# Fitting a nanobody to a winged helix-turn-helix protein

The surface this nanobody covers is made of helices and adjoining loops, with hydrophobic side chains lying among polar and charged ones. It belongs to an ArnR1-like winged helix-turn-helix domain-containing protein from Thermoprotei.

Target: MDKRSNSISIDLNVIFRILDVISDQQPHIVNEITAKAGLSKATAVKYIPLLELLGLVEIRGRKPKRVLITEKGLRIYTEMLKLYGLLGIQVP

Starting nanobody: QVKLEESGGGSVQTGGSLRLTCAASGRTSSLGYVGWFRQAPGKEREFVSGIHLRVGLPGYADSVKGRFTISRDNAKNTVDLQMNSLKPEDTAIYYCAAAERPVFAKRAGDYEYWGQGTQVTVSS

Here is the predicted structure of the unmutated complex.
């Protein structure tokens, strides 16, 4: 039982999957992101505010909220692609 | 859905250059990656080069690094392979392939769409 030790852990693959969906630089609503990234809605609701805090996405509007990748977000996405390429693995 | 058409193949002497173009048509907005493969007689189809369409990140097989350059033009829906310093070992049918969501797709099985192929012949 290790829930307390992992309560603040960040799954970089979840970040990558969200950024991958929005890498077309178009606005996306949350339900679209969850469907395309293969994430639960709970996971997306947890991570999207984190990505906004980190400056990787911008949230616009209220009904519906639209998520747009930032310039920093696109740079981070590109570096993650380079890292996965160096490791020689295919990411889902 | 998506149609890929290669052009620019032909015959050249050792040390020469060729430029291949892959033109995509149809529902191209769904494409995330374009790759070039080649197949010499009696050999398996092998990865040559590829490019991530959203960020322009290129990749190359070791045998072509420094000699081949891949580039994209998203406005024209084309991907070009500039092949310099060609060797007889580069002789093959070159295929353009495309996939919707591959990351580092170096296996032929990772691609959903294929062109008809264009012959490249390098003589000594």
């Amino acid at each position: 039982m290790d829930k307390r030790s992992n309560s603040i852990s960040i799954d970089l693959n979840v970040i990558f999957r969200i950024l991958d969906v929005i890498s077309d630089q178009q606005p996306h609503i949350v339900n679209e992101i969850t469907a395309k990234a293969g994430l639960s809605k709970a996971t997306a609701v947890k991570y999207i505010p984190l990505l906004e805090l980190l400056g990787l996405v911008e949230i616009r509007g209220r009904k519906p909220k639209r998520v747009l990748i930032t310039e920093k977000g696109l740079r981070i996405y590109t570096e993650m692609l380079k890292l996965y390429g160096l490791l020689g693995i295919q990411v889902p | 859905q998506v149609k890929l058409e290669e052009s620019g193949g032909g015959s050249v002497q050792t040390g020469g250059s060729l430029r291949l173009t892959c033109a995509a048509s149809g529902r191209t907005s769904s494409l995330g990656y374009v790759g070039w493969f080649r197949q010499a007689p009696g050999k398996e189809r092998e990865f040559v080069s590829g490019i991530h369409l959203r960020v322009g990140l290129p990749g190359y097989a070791d045998s072509v690094k420094g000699r081949f350059t891949i580039s994209r033009d998203n406005a024209k829906n084309t991907v070009d392979l500039q092949m310099n310093s060609l060797k007889p070992e580069d002789t093959a049918i070159y295929y353009c392939a495309a996939a919707e969501r591959p990351v580092f797709a170096k296996r032929a099985g990772d691609y959903e769409y294929w062109g008809q192929g264009t012959q490249v012949t390098v003589s000594s």

All structures and outcomes here are computed, and none is confirmed by experiment. Numbering runs sequentially along each chain.

At the start, the binder's CDR2 loop reaches target Asp20, Ser23 and Asp24 and lies along the helix from Leu74 to Lys82. CDR3 meets target Asp20, Leu81, Tyr84 and Gly85. Each design makes swaps in the parent, the best binder so far.

## 1. R54I/V103I

How does R54I/V103I affect affinity?

Result: Predicted affinity decreases. In the parent, CDR2's Arg54 hydrogen-bonds to target Ser23 and the Asp20 backbone, which an isoleucine side chain cannot do. CDR3's Val103 only grazes the target. The variant cannot be placed reliably, so blaming those bonds is an inference.

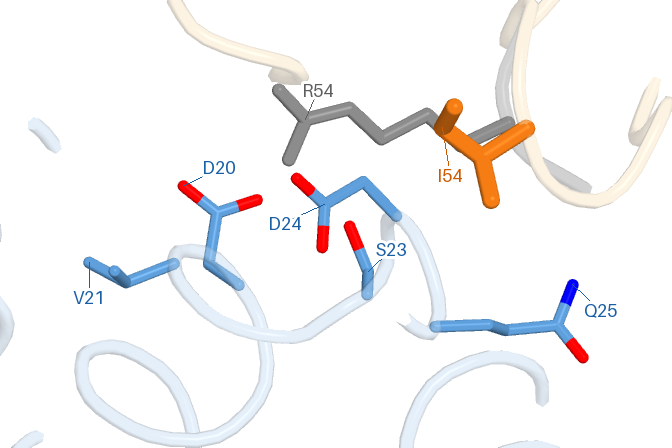
R54I near target Asp20, Ser23 and Asp24, with the old side chain gray, the new one orange and target residues blue. Here and below, any dashes link polar atoms that lie close in one sampled model; the text counts only contacts that most of the models share.

## 2. L57Y/D110T

Does L57Y/D110T strengthen or weaken binding?

Result: It is predicted to weaken it. CDR2's Leu57 rests against target Leu81 and Lys82, while CDR3's Asp110 brushes Gln90. Tyrosine may be too bulky here, though no dependable structure shows it.

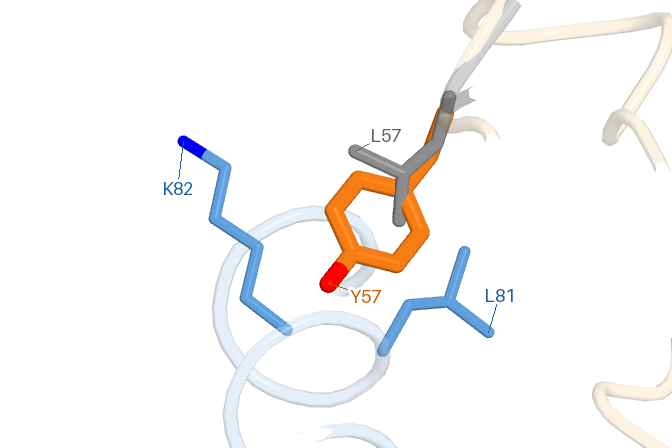
L57Y beside target Leu81 and Lys82.

## 3. H52R/R101L

Could H52R/R101L boost binding?

Result: No, binding is expected to fall. CDR2's His52 hydrogen-bonds to target Tyr77, and CDR3's Arg101 forms a salt bridge with Asp20. Leucine cannot keep that charge pairing, but the variant's contacts remain uncertain.

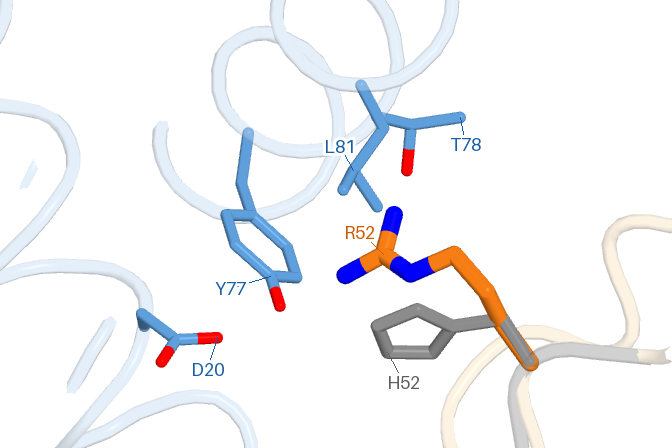
H52R laid onto the parent's pose, near target Asp20, Tyr77 and Leu81.

## 4. L57Y/F104Y

Would L57Y/F104Y tighten or loosen the grip?

Result: Loosen it, by prediction. CDR3's Phe104 lies against target Leu81, Tyr84 and Gly85, where an added hydroxyl could be awkward to bury. No clear binding arrangement emerges, and L57Y, shared with design 2, could equally be responsible.

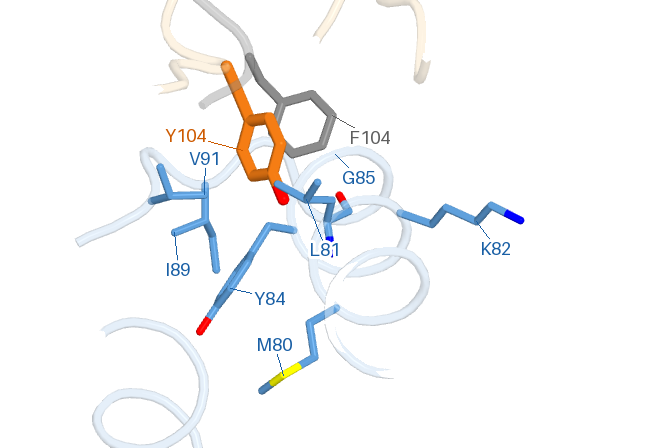
F104Y near target Leu81, Tyr84 and Gly85.

## 5. R54K/V55P

Is there any binding benefit from R54K/V55P?

Result: None; the pair is a predicted liability. Lysine keeps Arg54's charge but lacks its forked hydrogen-bonding group. Proline may distort CDR2 where Val55 meets target Leu74 and Tyr77. Without a trustworthy pose, both ideas stay tentative.

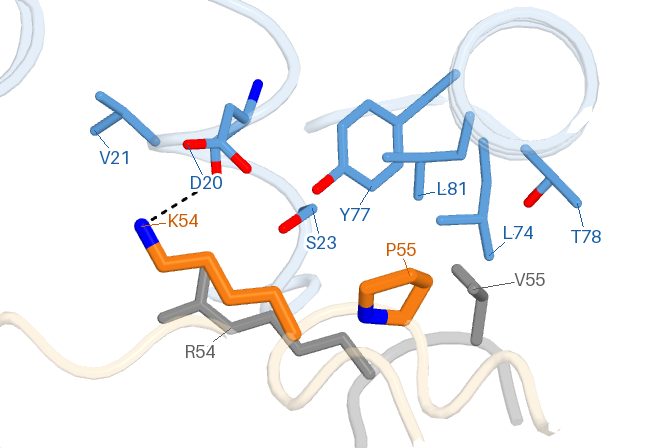
R54K/V55P near target Asp20, Ser23, Leu74 and Tyr77.

## 6. R54G/F104W

What does R54G/F104W do to affinity?

Result: Computed affinity decreases. Glycine removes the side chain that reaches target Asp20 and Ser23, while tryptophan may crowd the helix around Gly85. How this variant sits is unresolved.

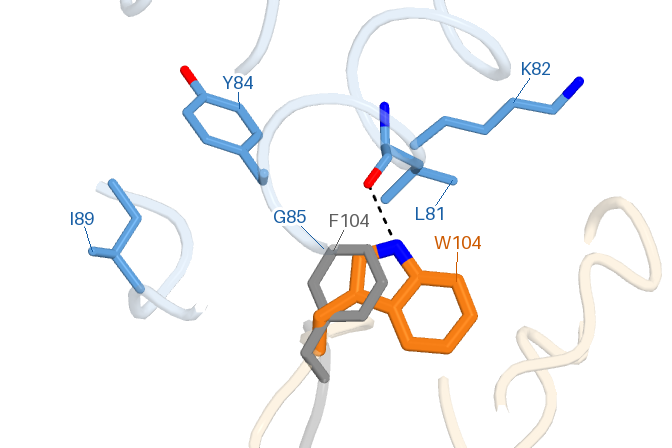
F104W beside target Leu81, Tyr84 and Gly85.

## 7. H52N/F104I

Is H52N/F104I predicted to strengthen or weaken binding?

Result: Predicted to strengthen it, so this becomes the parent. Binder Asn52 loses histidine's hydrogen bond and only skims target Tyr77 and Leu81. Binder Ile104 keeps just the packing against Gly85. These sparser contacts do not explain the gain.

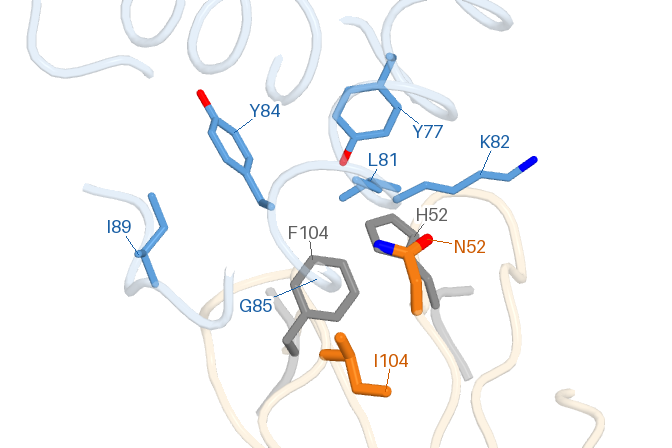
H52N/F104I near target Tyr77, Leu81, Tyr84 and Gly85.

## 8. G32R/G109S

Could G32R/G109S boost binding?

Result: Yes, the predicted boost is large, and both swaps carry forward. In CDR1, Gly32 has no lasting contact, whereas Arg32 lies against target Asp20 and forms a salt bridge. CDR3 position 109 makes no steady contact either way. The new charge pair is the likelier cause, though it is not tested alone.

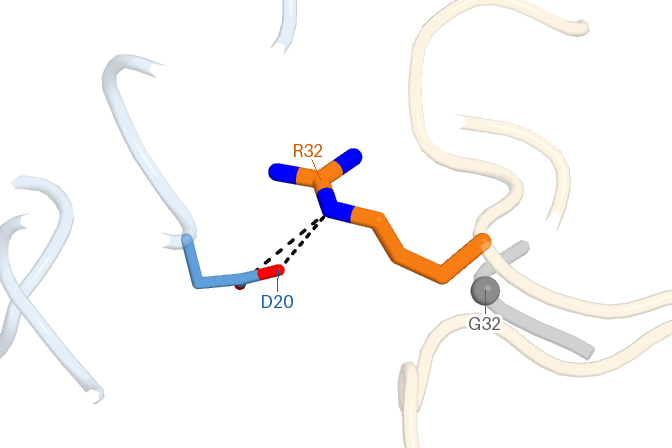
G32R beside target Asp20.

## 9. L57W/R101L

Would L57W/R101L tighten or loosen the grip?

Result: The modelled grip loosens greatly. Binder Trp57 keeps leucine's contact with target Lys82 but loses Leu81, again suggesting that large rings fit poorly. Binder Arg101 no longer bridges to Asp20 in this parent and merely brushes target Gln90 through Pro92; Leu101 grazes only Gln90.

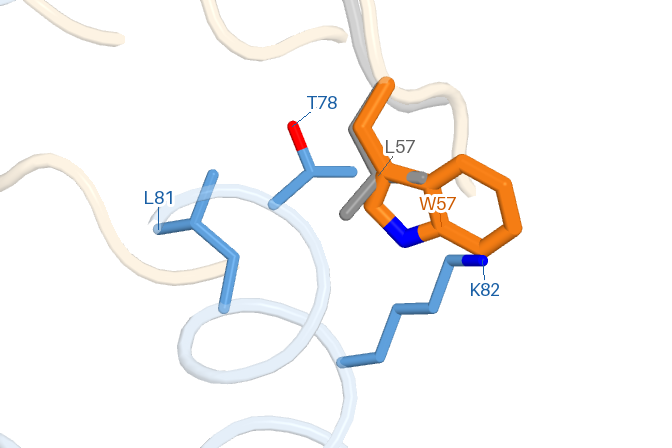
L57W near target Thr78, Leu81 and Lys82.

## 10. I104T/Y111F

Does I104T/Y111F bring any binding benefit?

Result: Yes, a predicted benefit, making this the new parent. Binder Ile104 has by now no stable contact. Thr104 nestles against target Leu81 and Tyr84, hydrogen-bonds to the backbones of Ile89 and Val91, and makes a backbone hydrogen bond with Gln90. Its methyl and hydroxyl seem suited to this border between helix and loop.

Elsewhere, binder Arg32 gains a hydrogen bond to Tyr77, Leu57 reaches Thr78, and Pro102 adds a backbone bond with Gln90. Neither Tyr111 nor Phe111 in CDR3 engages the target steadily.

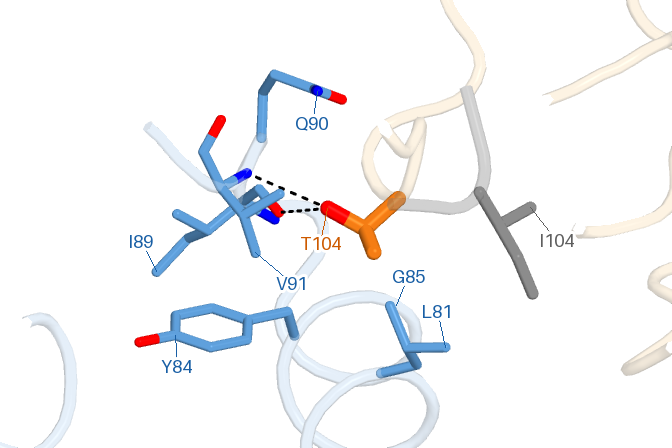
I104T among target Leu81, Tyr84, Ile89, Gln90 and Val91.

## 11. R54D/V103L

How does R54D/V103L change affinity?

Result: Predicted affinity drops sharply. An acid replaces the hydrogen-bonding Arg54 near target Asp20 and Asp24, so repulsion is plausible. Binder Val103 only grazes Gln90 beforehand, and the variant yields no reliable pose to inspect.

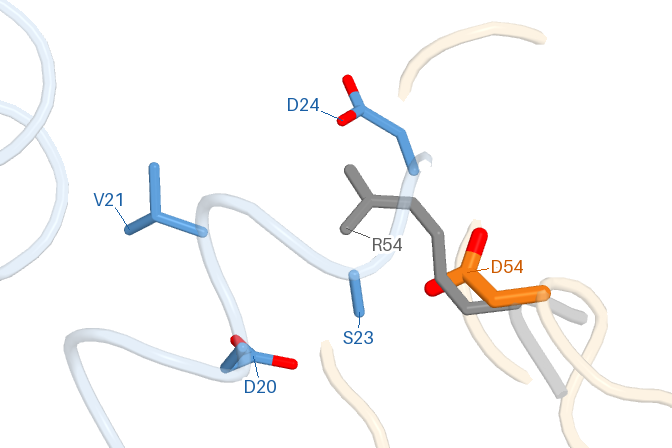
R54D laid onto the parent's pose, near target Asp20, Ser23 and Asp24.

## 12. A105P/D110Y

Does A105P/D110Y strengthen or weaken binding?

Result: It is predicted to weaken it. CDR3's Ala105 touches target Gln90 and makes a backbone hydrogen bond with it. Pro105 does neither, perhaps because proline lacks a backbone NH. Binder Tyr110 still meets Gln90, but Pro102 loses its bond to that residue.

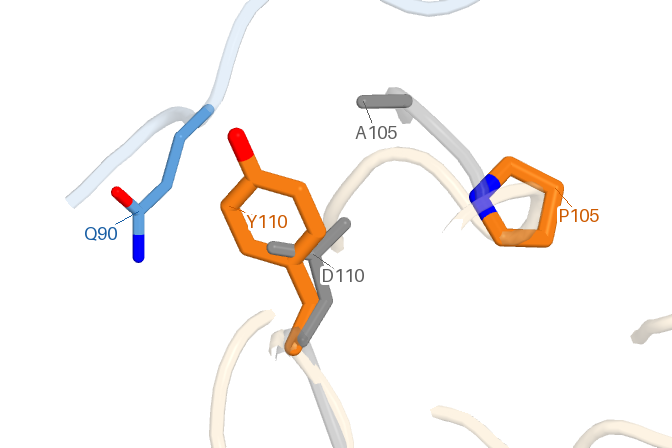
A105P/D110Y beside target Gln90, with the parent laid onto the new pose.

## 13. R32W/V103G

Could R32W/V103G boost binding?

Result: No, binding is expected to fall steeply. Tryptophan cannot reproduce Arg32's salt bridge to target Asp20. Binder Val103 makes little contact, but glycine might leave CDR3 too flexible. The variant's placement is too uncertain to check either idea.

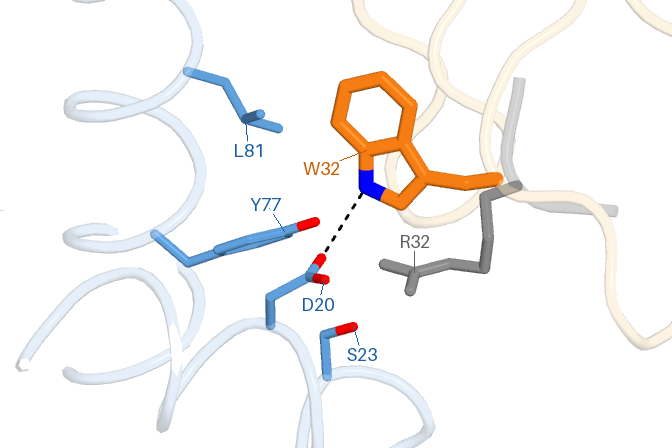
R32W near target Asp20, Ser23 and Tyr77.

## 14. R32Y/D110W

Would R32Y/D110W tighten or loosen the grip?

Result: Loosen it considerably, by prediction. Binder Tyr32 touches and hydrogen-bonds to target Asp20, but the salt bridge and the Tyr77 bond are gone, suggesting that a neutral donor is a poor substitute. Binder Trp110 retains contact with Gln90, while Thr104 loses Leu81.

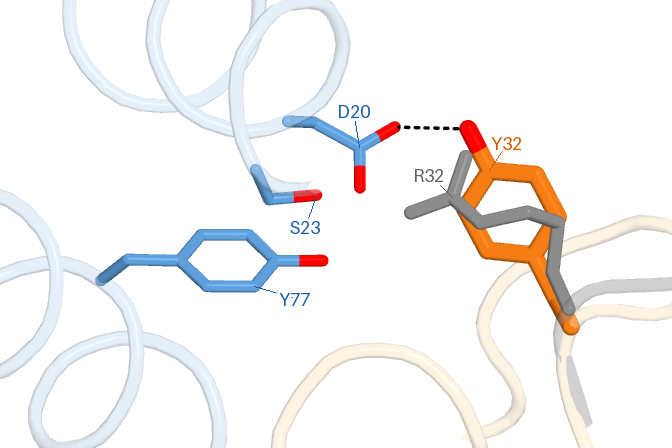
R32Y near target Asp20, Ser23 and Tyr77.

## 15. V55E/A105L

Is there any binding benefit from V55E/A105L?

Result: None; it is a large predicted liability. Glutamate puts a charge where Val55 leans on target Tyr77, and leucine adds bulk where Ala105 meets Gln90. Either could be disruptive, and no convincing complex emerges to tell them apart.

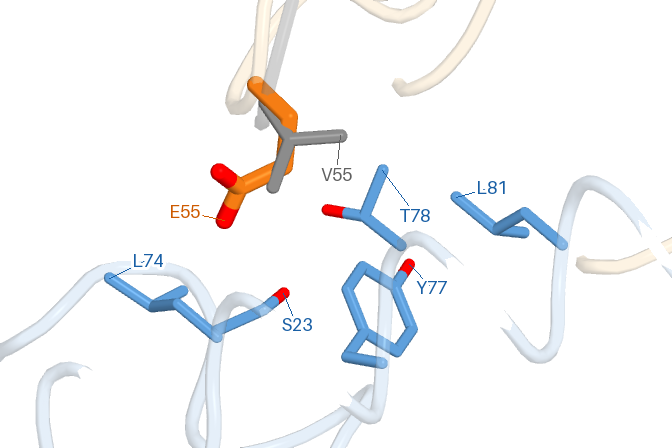
V55E laid onto the parent's pose, near target Leu74, Tyr77 and Thr78.

## 16. V103D/R107G

What effect does V103D/R107G have on affinity?

Result: Computed affinity decreases greatly. Binder Asp103 presses against hydrophobic target Val91, probably a poor setting for a charge, and Gly107 gives up arginine's faint contact with Gly88. The hydrogen bonds from binder Arg32 to Tyr77 and Pro102 to Gln90 also vanish, suggesting a wider shift.

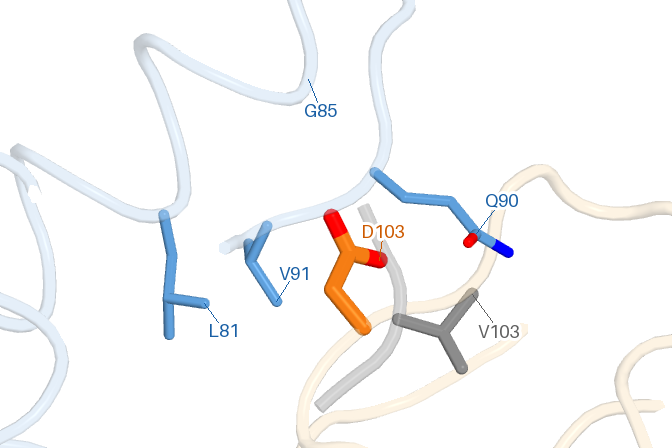
V103D near target Leu81, Gln90 and Val91.

## 17. T104D/D110Q

Does T104D/D110Q strengthen or weaken binding?

Result: It is predicted to weaken it severely. Binder Asp104 loses threonine's packing and hydrogen bonds, only skimming target Gly88 and Ile89. A carboxylate cannot donate to backbone carbonyls, which may explain this. Binder Gln110 hardly reaches Gln90, and Pro102 and Ala105 lose their backbone bonds there.

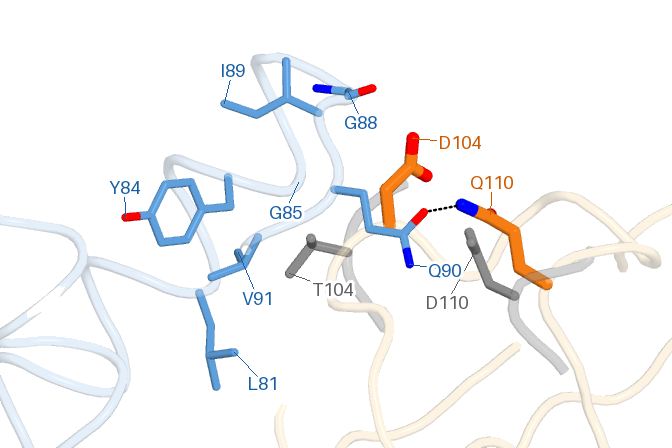
T104D/D110Q near target Tyr84, Gly88, Ile89 and Gln90.

## 18. T104L/K106H

Could T104L/K106H boost binding?

Result: No, predicted binding falls. Binder Leu104 contacts target Phe16, Leu81, Tyr84, Gln90 and Val91 and keeps the backbone bond with Gln90, but loses the bonds to Ile89 and Val91. Broader packing apparently does not replace the hydroxyl. Binder His106 also loses lysine's light touch on Gln90.

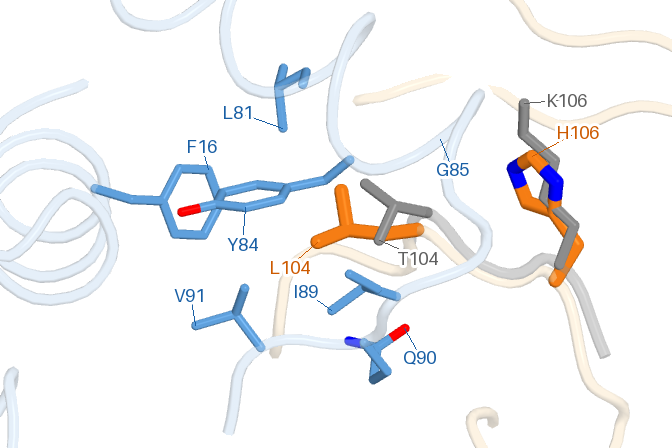
T104L/K106H among target Phe16, Leu81, Tyr84, Gln90 and Val91.

## What the target wants

Design 10 is the best overall. It carries G32R/H52N/I104T/G109S/Y111F, with position 104 passing from Phe through Ile to Thr, and is predicted to bind far better than the start, with a confidently modelled interface.

Final nanobody: QVKLEESGGGSVQTGGSLRLTCAASGRTSSLRYVGWFRQAPGKEREFVSGINLRVGLPGYADSVKGRFTISRDNAKNTVDLQMNSLKPEDTAIYYCAAAERPVTAKRASDFEYWGQGTQVTVSS

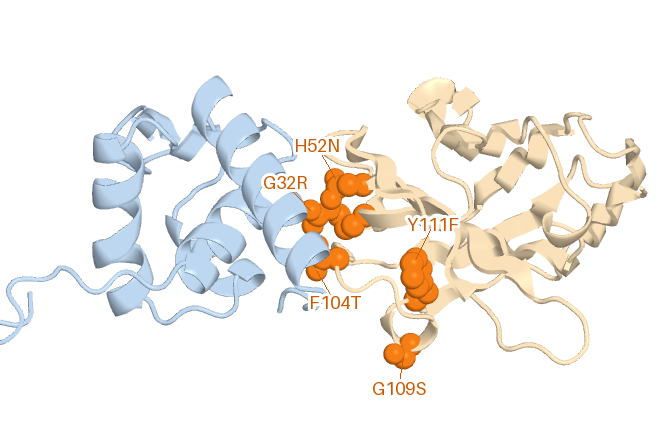
The final complex, with the target pale blue, the binder pale orange and side chains that differ from the start as orange spheres.

Because swaps come in pairs, preferences at single positions are inferences. The predictions favor arginines at binder positions 32 and 54, facing the acidic patch around target Asp20. Along the helix bearing target Tyr77 and Leu81, they favor modest side chains: the binder's Asn52 and hydrophobic Val55 and Leu57. At the loop around target Gln90, they favor a small residue that both packs and donates a hydrogen bond, binder Thr104, supported by backbone bonds from Pro102 and Ala105 and packing from Asp110.

They disfavor aromatic rings at binder positions 32 and 57, acids at 54, 55, 103 and 104, and proline or extra bulk at 105.